Target, a STAS domain-containing protein from Balneolaceae: MNIIDTHKEGQVLSVTIHSHFNLRTKNKIESRLTPGINKLTINLINCNFIDSEGVIFLHEWLKSGNDLLLKKPPPIFFEILEILELDDLWDLENIIIN

Starting nanobody: QVQLQESGGGLVQAGGSLRLSCAAAGRTDSIDDMGWFRQAPGKEREFVGTMVLSSGSTYYADSVKGRFIISRDNAKNTVYLQMNSLKPEDTAVYYCAAEVYDYDADDYDDYWGQGTQVTVSS

This is the structural model for those sequences.
């Protein structure tokens, strides 16, 4: 199940992912990215599953010059970052909050 | 174009049982998944469990495994949450949710019920 909660404040889209962060989740987030949004804040406290499609989406978001905050990513997120060789490219101290 | 209505919430003593219902109306043949979430005061909404309607497969959060059971009644387009061995920490507003494929948008839509309060007293 890929249900998400979202709300917009100014140029920020805030997202809570409740179980899965995969291609379906990515598509739902993208459908809510209206013009003028340049920051994503994603709460992962209850996200039990994340795959490479989710991580690649976040990488492309950052590569486009946008801002990202991730709250409480699951351990598997860091394993995928390492496998994709993104852990040295991301400014993790400024992206991840706990 | 789907409407969800929860019912069956209430006050129950710790160790007790309660059964929630979620009736779906509208384009119910388009629903892929139906499931349950809950929100305790001062906390974020969390996943409880889900059923894939085509297969009947169920998945649960670890905190409720073995105590909560999702079932359905196809004739009534209704999904149930049987909550057993209830604890005070199960106190929350319980929400029914559905994930529906929108053929016109070629994308998925999320639908939520209004919520029903469950209170477990010690």
């Amino acid at each position: 199940m890929n249900i998400i909660d979202t709300h917009k404040e100014g140029q920020v889209l805030s997202v809570t992912i409740h179980s899965h962060f995969n291609l379906r989740t990515k598509n739902k987030i993208e459908s809510r990215l209206t013009p003028g949004i340049n920051k994503l804040t994603i709460n992962l406290i209850n996200c039990n599953f994340i795959d490479s499609e989710g991580v690649i989406f976040l990488h492309e978001w950052l590569k486009s010059g946008n801002d990202l905050l991730l709250k409480k990513p699951p351990p598997i997120f860091f394993e995928i970052l390492e496998i994709l060789e993104l852990d040295d490219l991301w400014d993790l101290e400024n992206i991840i909050i706990n | 174009q789907v409407q969800l209505q929860e019912s069956g919430g209430g006050l129950v003593q710790a160790g007790g049982s309660l059964r929630l219902s979620c009736a779906a109306a509208g384009r119910t043949d388009s629903i892929d998944d139906m499931g349950w979430f809950r929100q305790a005061p001062g906390k974020e909404r969390e996943f409880v469990g889900t059923m894939v309607l085509s297969s009947g497969s169920t998945y649960y959060a670890d905190s409720v495994k073995g105590r909560f059971i999702i079932s359905r009644d196809n004739a009534k387009n209704t999904v149930y949450l049987q909550m057993n061995s209830l604890k005070p920490e199960d106190t929350a507003v319980y929400y029914c949710a559905a994930e529906v494929y929108d053929y016109d948008a070629d994308d998925y839509d999320d639908y939520w019920g209004q919520g029903t309060q469950v209170t477990v007293s010690s």

The site spans the target's N-terminal residues Met1 to Ile4, nearby Asp5, His18, Asn43 and Lys71, and a basic helical face bearing Arg24, Lys28, Ser31 and Arg32. The nanobody meets it with both CDR and framework residues. Numbering runs sequentially along each chain rather than following an antibody scheme. All structures and binding effects here are computed predictions, not experimental measurements.

## Trial 1

Tyr108Trp + Asp110Pro is predicted to diminish binding. In the starting CDR3, Tyr108 rests against target Arg24, while Asp110 touches Ile3, hydrogen-bonds to the Ile4 backbone and forms a salt bridge with Lys28. Proline can supply neither polar interaction, but the variant has no reliable pose and either mutation could be responsible.

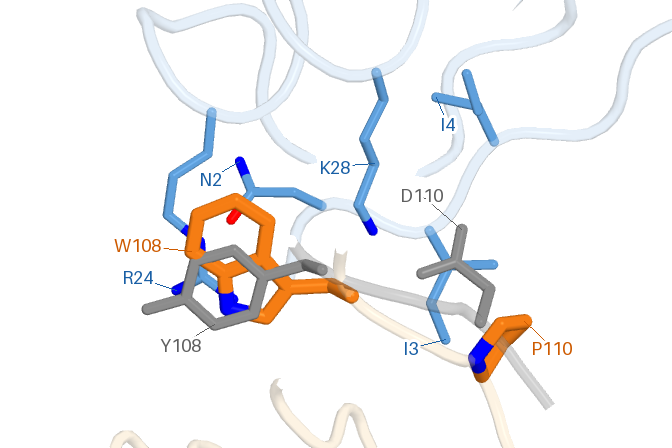
Tyr108Trp + Asp110Pro near target Ile4, Arg24 and Lys28, with old side chains gray, new ones orange and target residues blue. Here and below, any dashes link polar atoms that lie close in one sampled model; a bond that most other predictions lack is treated as absent in the text.

## Trial 2

With Glu99Ile, predicted affinity falls sharply. Glu99 in CDR3 pairs with both Arg24 and Lys28 of the target and hydrogen-bonds to its Asn2 backbone. Isoleucine offers these polar groups no partner, which probably explains why the complex cannot be modelled with confidence.

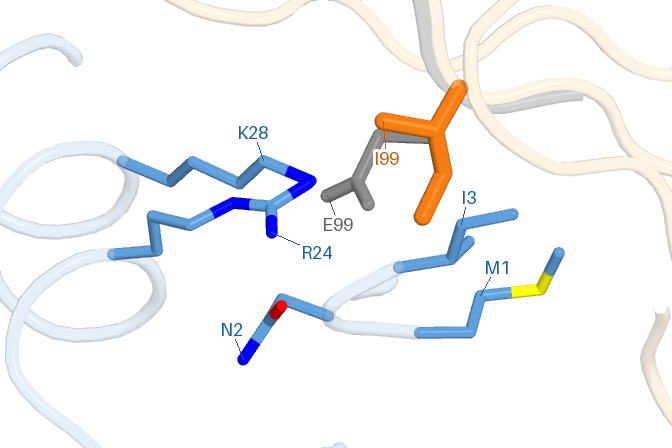
Glu99Ile overlaid on the earlier pose, near target Asn2, Arg24 and Lys28.

## Trial 3

Asp33Val is a poorer predicted binder. Asp33 in CDR1 lies against target Met1, seemingly a good neighbor for valine, yet no dependable pose emerges. The contacts do not explain the loss.

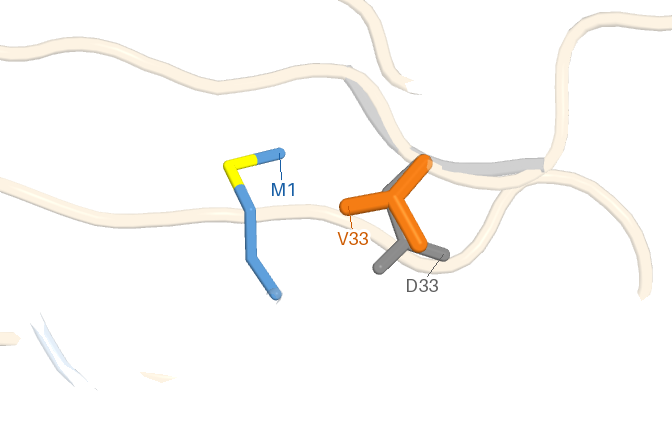
Asp33Val overlaid on the earlier pose, beside target Met1.

## Trial 4

Gly35Ile ranks worse in predicted binding. This CDR1 glycine only grazes target Met1. A branched side chain may crowd the space, though the variant's placement is too uncertain to tell.

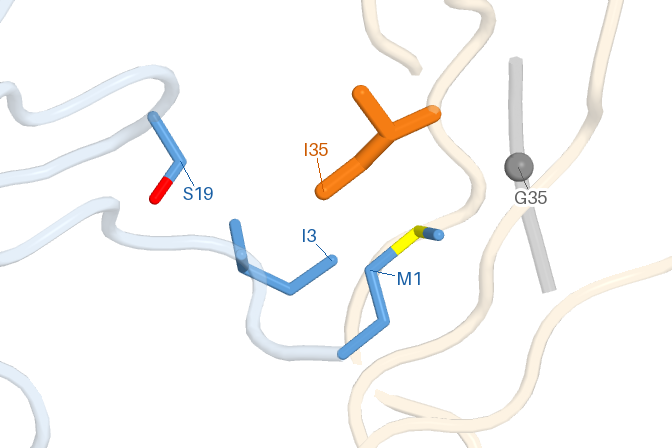
Gly35Ile near target Met1, Ile3 and Ser19.

## Trial 5

Glu99Arg is expected to be a much weaker binder. It puts a positive charge where the glutamate bridged target Arg24 and Lys28. Repulsion likely replaces attraction, and no convincing binding mode remains.

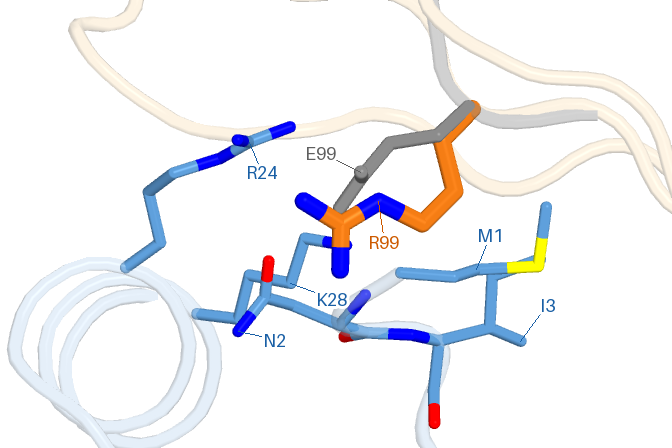
Glu99Arg overlaid on the earlier pose, near target Arg24 and Lys28.

## Trial 6

Predicted affinity falls steeply with Glu99Trp + Tyr108Leu. The pair removes both the acid serving target Arg24 and Lys28 and the ring lying against Arg24, leaving the pose unresolved. Earlier trials suggest that losing the acid could suffice, so this says little about leucine.

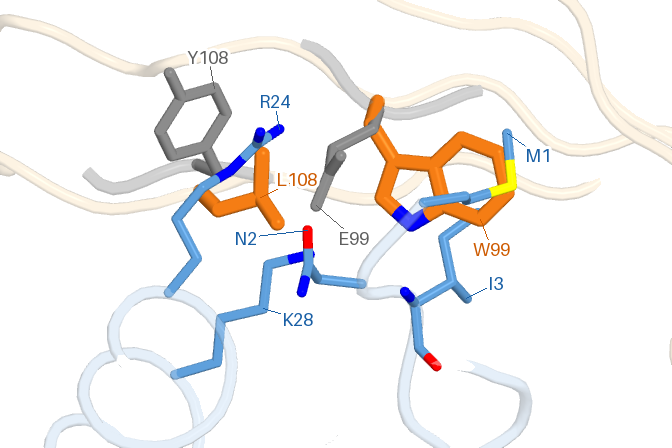
Glu99Trp + Tyr108Leu overlaid on the earlier pose, near target Arg24 and Lys28.

## Trial 7

Glu99Asp is predicted to boost binding greatly and becomes the incumbent. One methylene shorter, aspartate keeps both salt bridges to target Arg24 and Lys28, and trades its contacts with Asn2 for packing against Ile3.

The surrounding interface shifts too. Binder Asp32 gains a salt bridge to Arg24, framework Arg45 settles against target Asp5, and Phe47 reaches Met1 as Asp33 lets go of it. The shorter acid seems to let the whole nanobody seat more snugly.

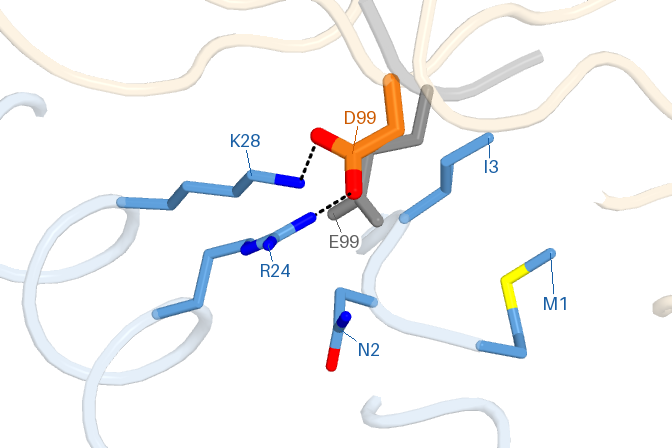
Glu99Asp among target Asn2, Ile3, Arg24 and Lys28.

## Trial 8

Tyr108Asp ranks far worse than the incumbent in predicted binding. An acid near target Arg24 might look attractive, but it costs the ring that lay against that arginine, and the docking becomes uncertain. Charge apparently cannot stand in for tyrosine here.

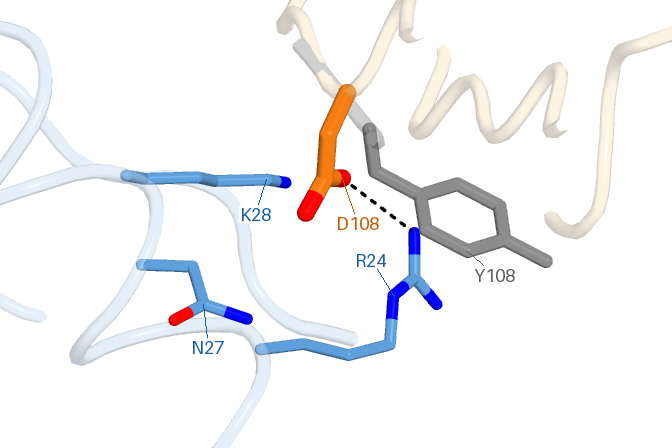
Tyr108Asp near target Arg24, Asn27 and Lys28.

## Trial 9

Asp110Leu is a much poorer predicted binder. Leucine could in principle preserve the packing against target Ile3 and Lys28, but not the salt bridge or the hydrogen bond to the Ile4 backbone. The lack of a trustworthy pose suggests that these polar links matter.

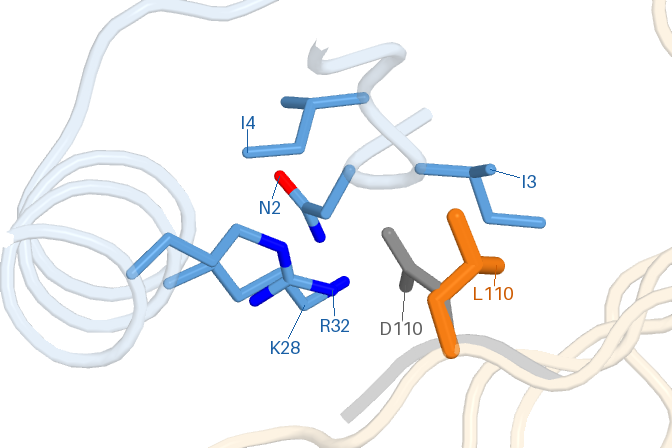
Asp110Leu overlaid on the earlier pose, near target Ile3, Ile4 and Lys28.

## Trial 10

Predicted affinity rises with Ser30Gly + Asp107Phe, and both mutations join the incumbent. Position 30 in CDR1 has no lasting target contact before or after. In CDR3, Asp107 only brushed target Asn27, whereas phenylalanine packs against Ser31. The added contact with the helix is a plausible cause, but an effect of glycine on the loop cannot be separated from it.

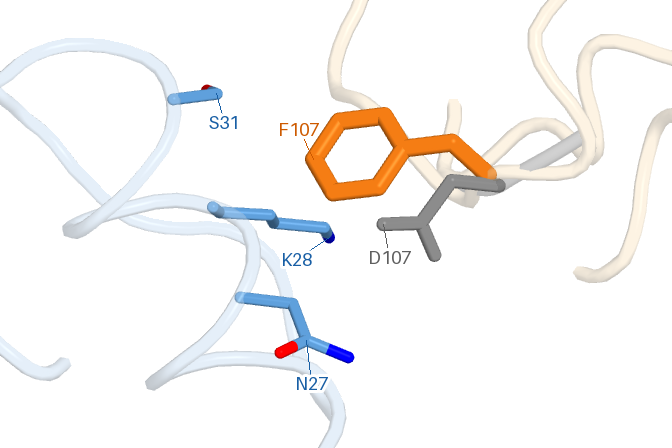
Asp107Phe beside target Asn27, Lys28 and Ser31.

## Trial 11

Asp32Asn + Tyr108Arg is predicted to diminish binding severely. Neutral Asn32 loses the salt bridge to target Arg24. Arg108 still lies against Arg24 but brings a like charge close to it. Both mutations plausibly hurt, in unknown shares.

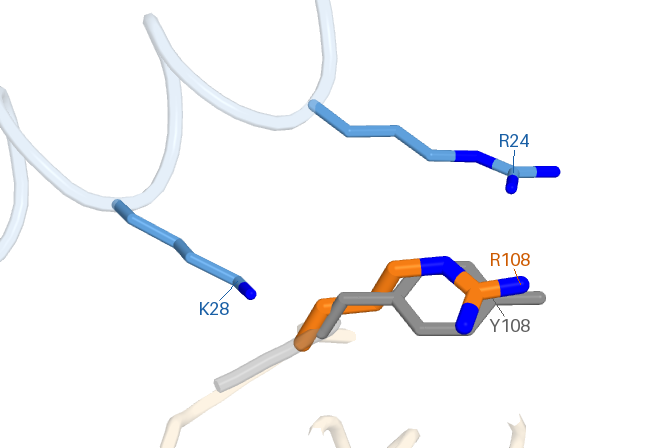
Tyr108Arg near target Arg24 and Lys28.

## Trial 12

Asp32Gln + Asp99Glu is expected to be a weaker binder. Gln32 gives up the bridge to target Arg24, while Glu99 keeps its two salt bridges but loses Ile3. Binder Phe47 also leaves Met1 and Ala97 leaves Ile3, although Glu44 gains a salt bridge to Lys71. This looks like a partial reversal of the fit gained in trial 7, with neither mutation isolated.

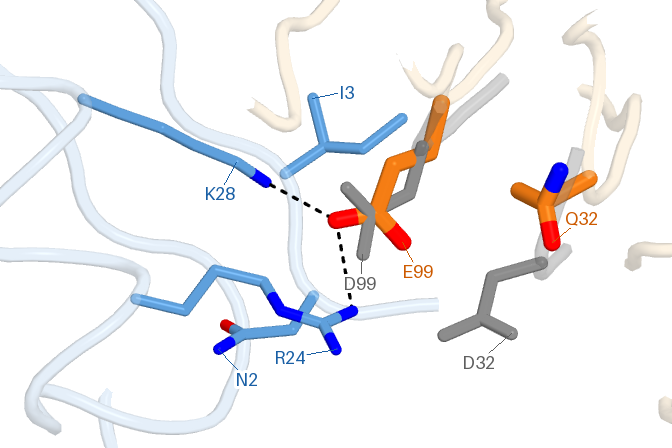
Asp32Gln + Asp99Glu with target Ile3, Arg24 and Lys28.

## Trial 13

Ala97Leu sends predicted affinity far down. At the base of CDR3, the alanine methyl already touches target Ile3. Leucine probably overfills this spot, and the variant finds no well-defined position on the target.

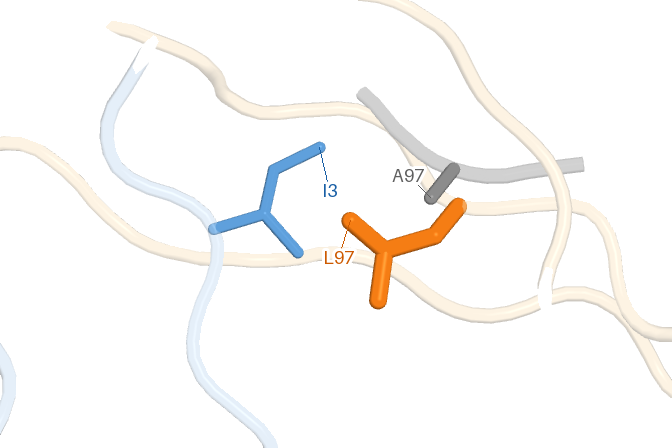
Ala97Leu beside target Ile3.

## Trial 14

Thr50Ile is a better predicted binder and becomes the incumbent. In CDR2, threonine had come to make only a glancing contact with target Met1, whereas isoleucine packs against it. A slightly larger, wholly nonpolar side chain appears to suit the methionine while preserving threonine's branched shape.

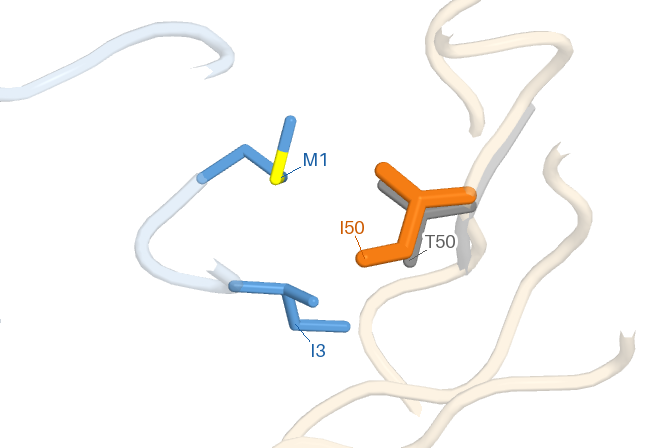
Thr50Ile near target Met1 and Ile3.

## Trial 15

Asp33Glu + Ala105Arg leaves predicted binding about the same, so the incumbent stays. Asp33 has no persistent contact at this stage, while the longer glutamate reaches target Met1 and hydrogen-bonds to the Asn2 backbone. Position 105 in CDR3 stays clear of the target with either residue. The new contacts bring no net gain, unless the arginine masks one.

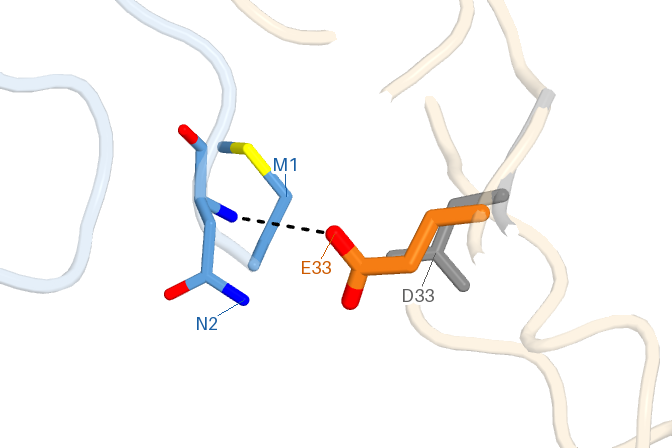
Asp33Glu beside target Met1 and Asn2.

## Trial 16

Asp99Thr + Asp110Asn ranks far worse in predicted binding, and its pose is unreliable. Both replacements are small and polar, but neither can form the aspartates' salt bridges to target Lys28 or, from position 99, Arg24. Polarity without charge seems insufficient, at least when both acids go together.

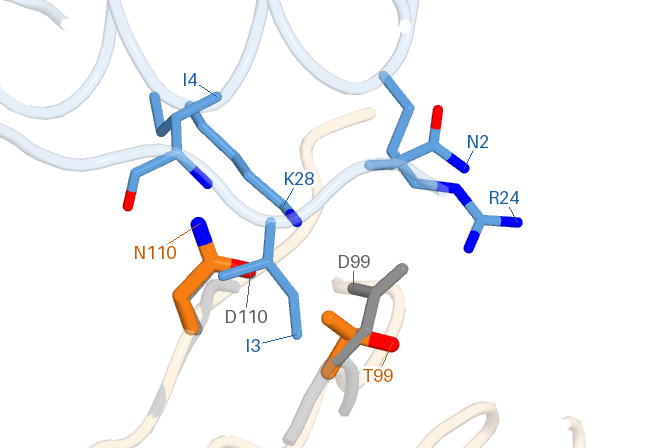
Asp99Thr + Asp110Asn overlaid on the earlier pose, near target Ile4, Arg24 and Lys28.

## Trial 17

Predicted affinity is essentially unchanged by Asp33Glu alone, and it is not kept. Glutamate again reaches target Met1 and the Asn2 backbone, so Ala105Arg was probably hiding no benefit. The cost of ordering and desolvating a flexible acid may cancel what these contacts offer.

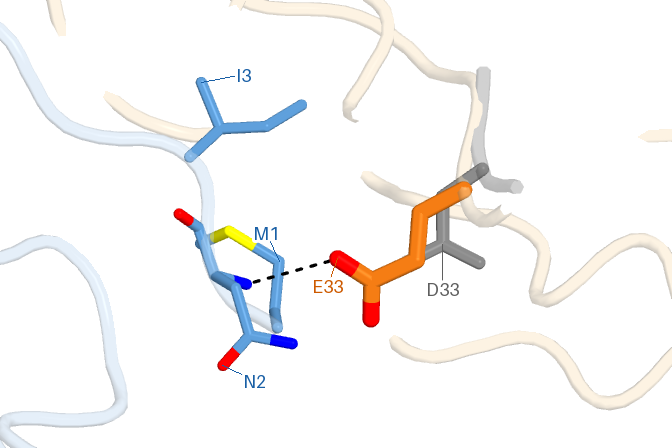
Asp33Glu near target Met1, Asn2 and Ile3.

## Trial 18

Tyr108Phe is expected to be a far weaker binder. The ring still lies against target Arg24, and only the hydroxyl is gone. The contacts do not account for so large a loss, though the hydroxyl may help hold CDR3 in shape.

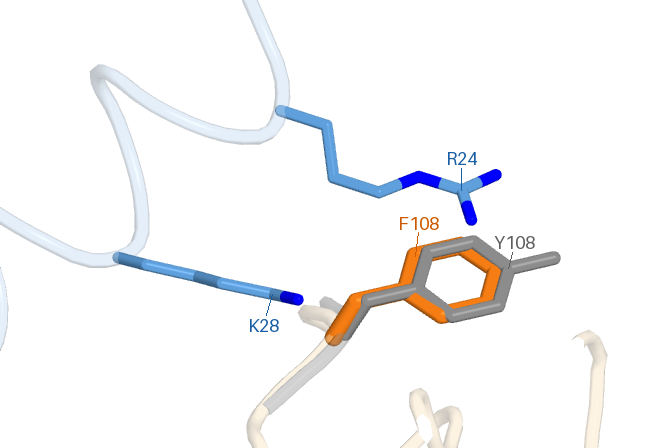
Tyr108Phe near target Arg24 and Lys28.

## What the predictions favor

The best design is the incumbent from trial 14, carrying Ser30Gly + Thr50Ile + Glu99Asp + Asp107Phe. It is a far better predicted binder than the starting nanobody, and its interface is modelled with confidence.

Final nanobody: QVQLQESGGGLVQAGGSLRLSCAAAGRTDGIDDMGWFRQAPGKEREFVGIMVLSSGSTYYADSVKGRFIISRDNAKNTVYLQMNSLKPEDTAVYYCAADVYDYDADFYDDYWGQGTQVTVSS

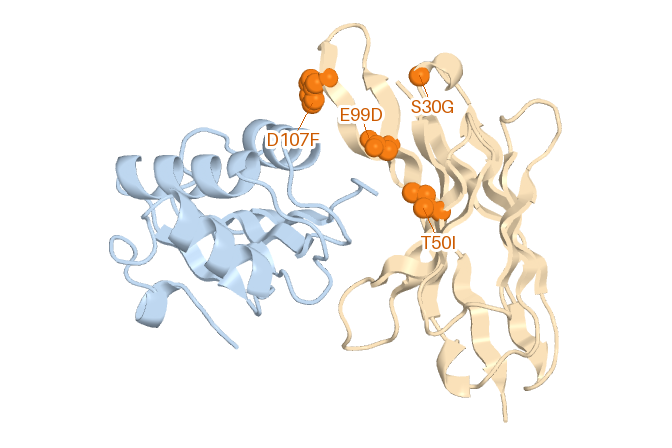
The final complex, with the target pale blue, the binder pale orange and side chains that differ from the start as orange spheres.

Against the target's basic helix, the predictions favor well-placed acids. Binder Asp99 serves Arg24 and Lys28 and does much better than glutamate, while Asp110 links Lys28 to the Ile4 backbone. Asp32 also pairs with Arg24, although it was only replaced alongside other mutations, and the untested Asp109 pairs with Arg32. Position 108 favors tyrosine specifically, and phenylalanine at 107, introduced together with Gly30, adds contact with Ser31.

Around target Met1 and Ile3, the predictions favor nonpolar packing of the right size. Binder Ile50 and Phe47 meet Met1, Ala97 and Trp112 meet Ile3, and Phe37 touches both. Framework Glu44 and Arg45, never varied, add polar links to target Asn43 and Asp5.

The changes to avoid are removing or reversing the charge at binder positions 99 and 110, replacing Tyr108 even with phenylalanine, adding bulk at Gly35 or Ala97, and putting valine at 33, where either acid is tolerated.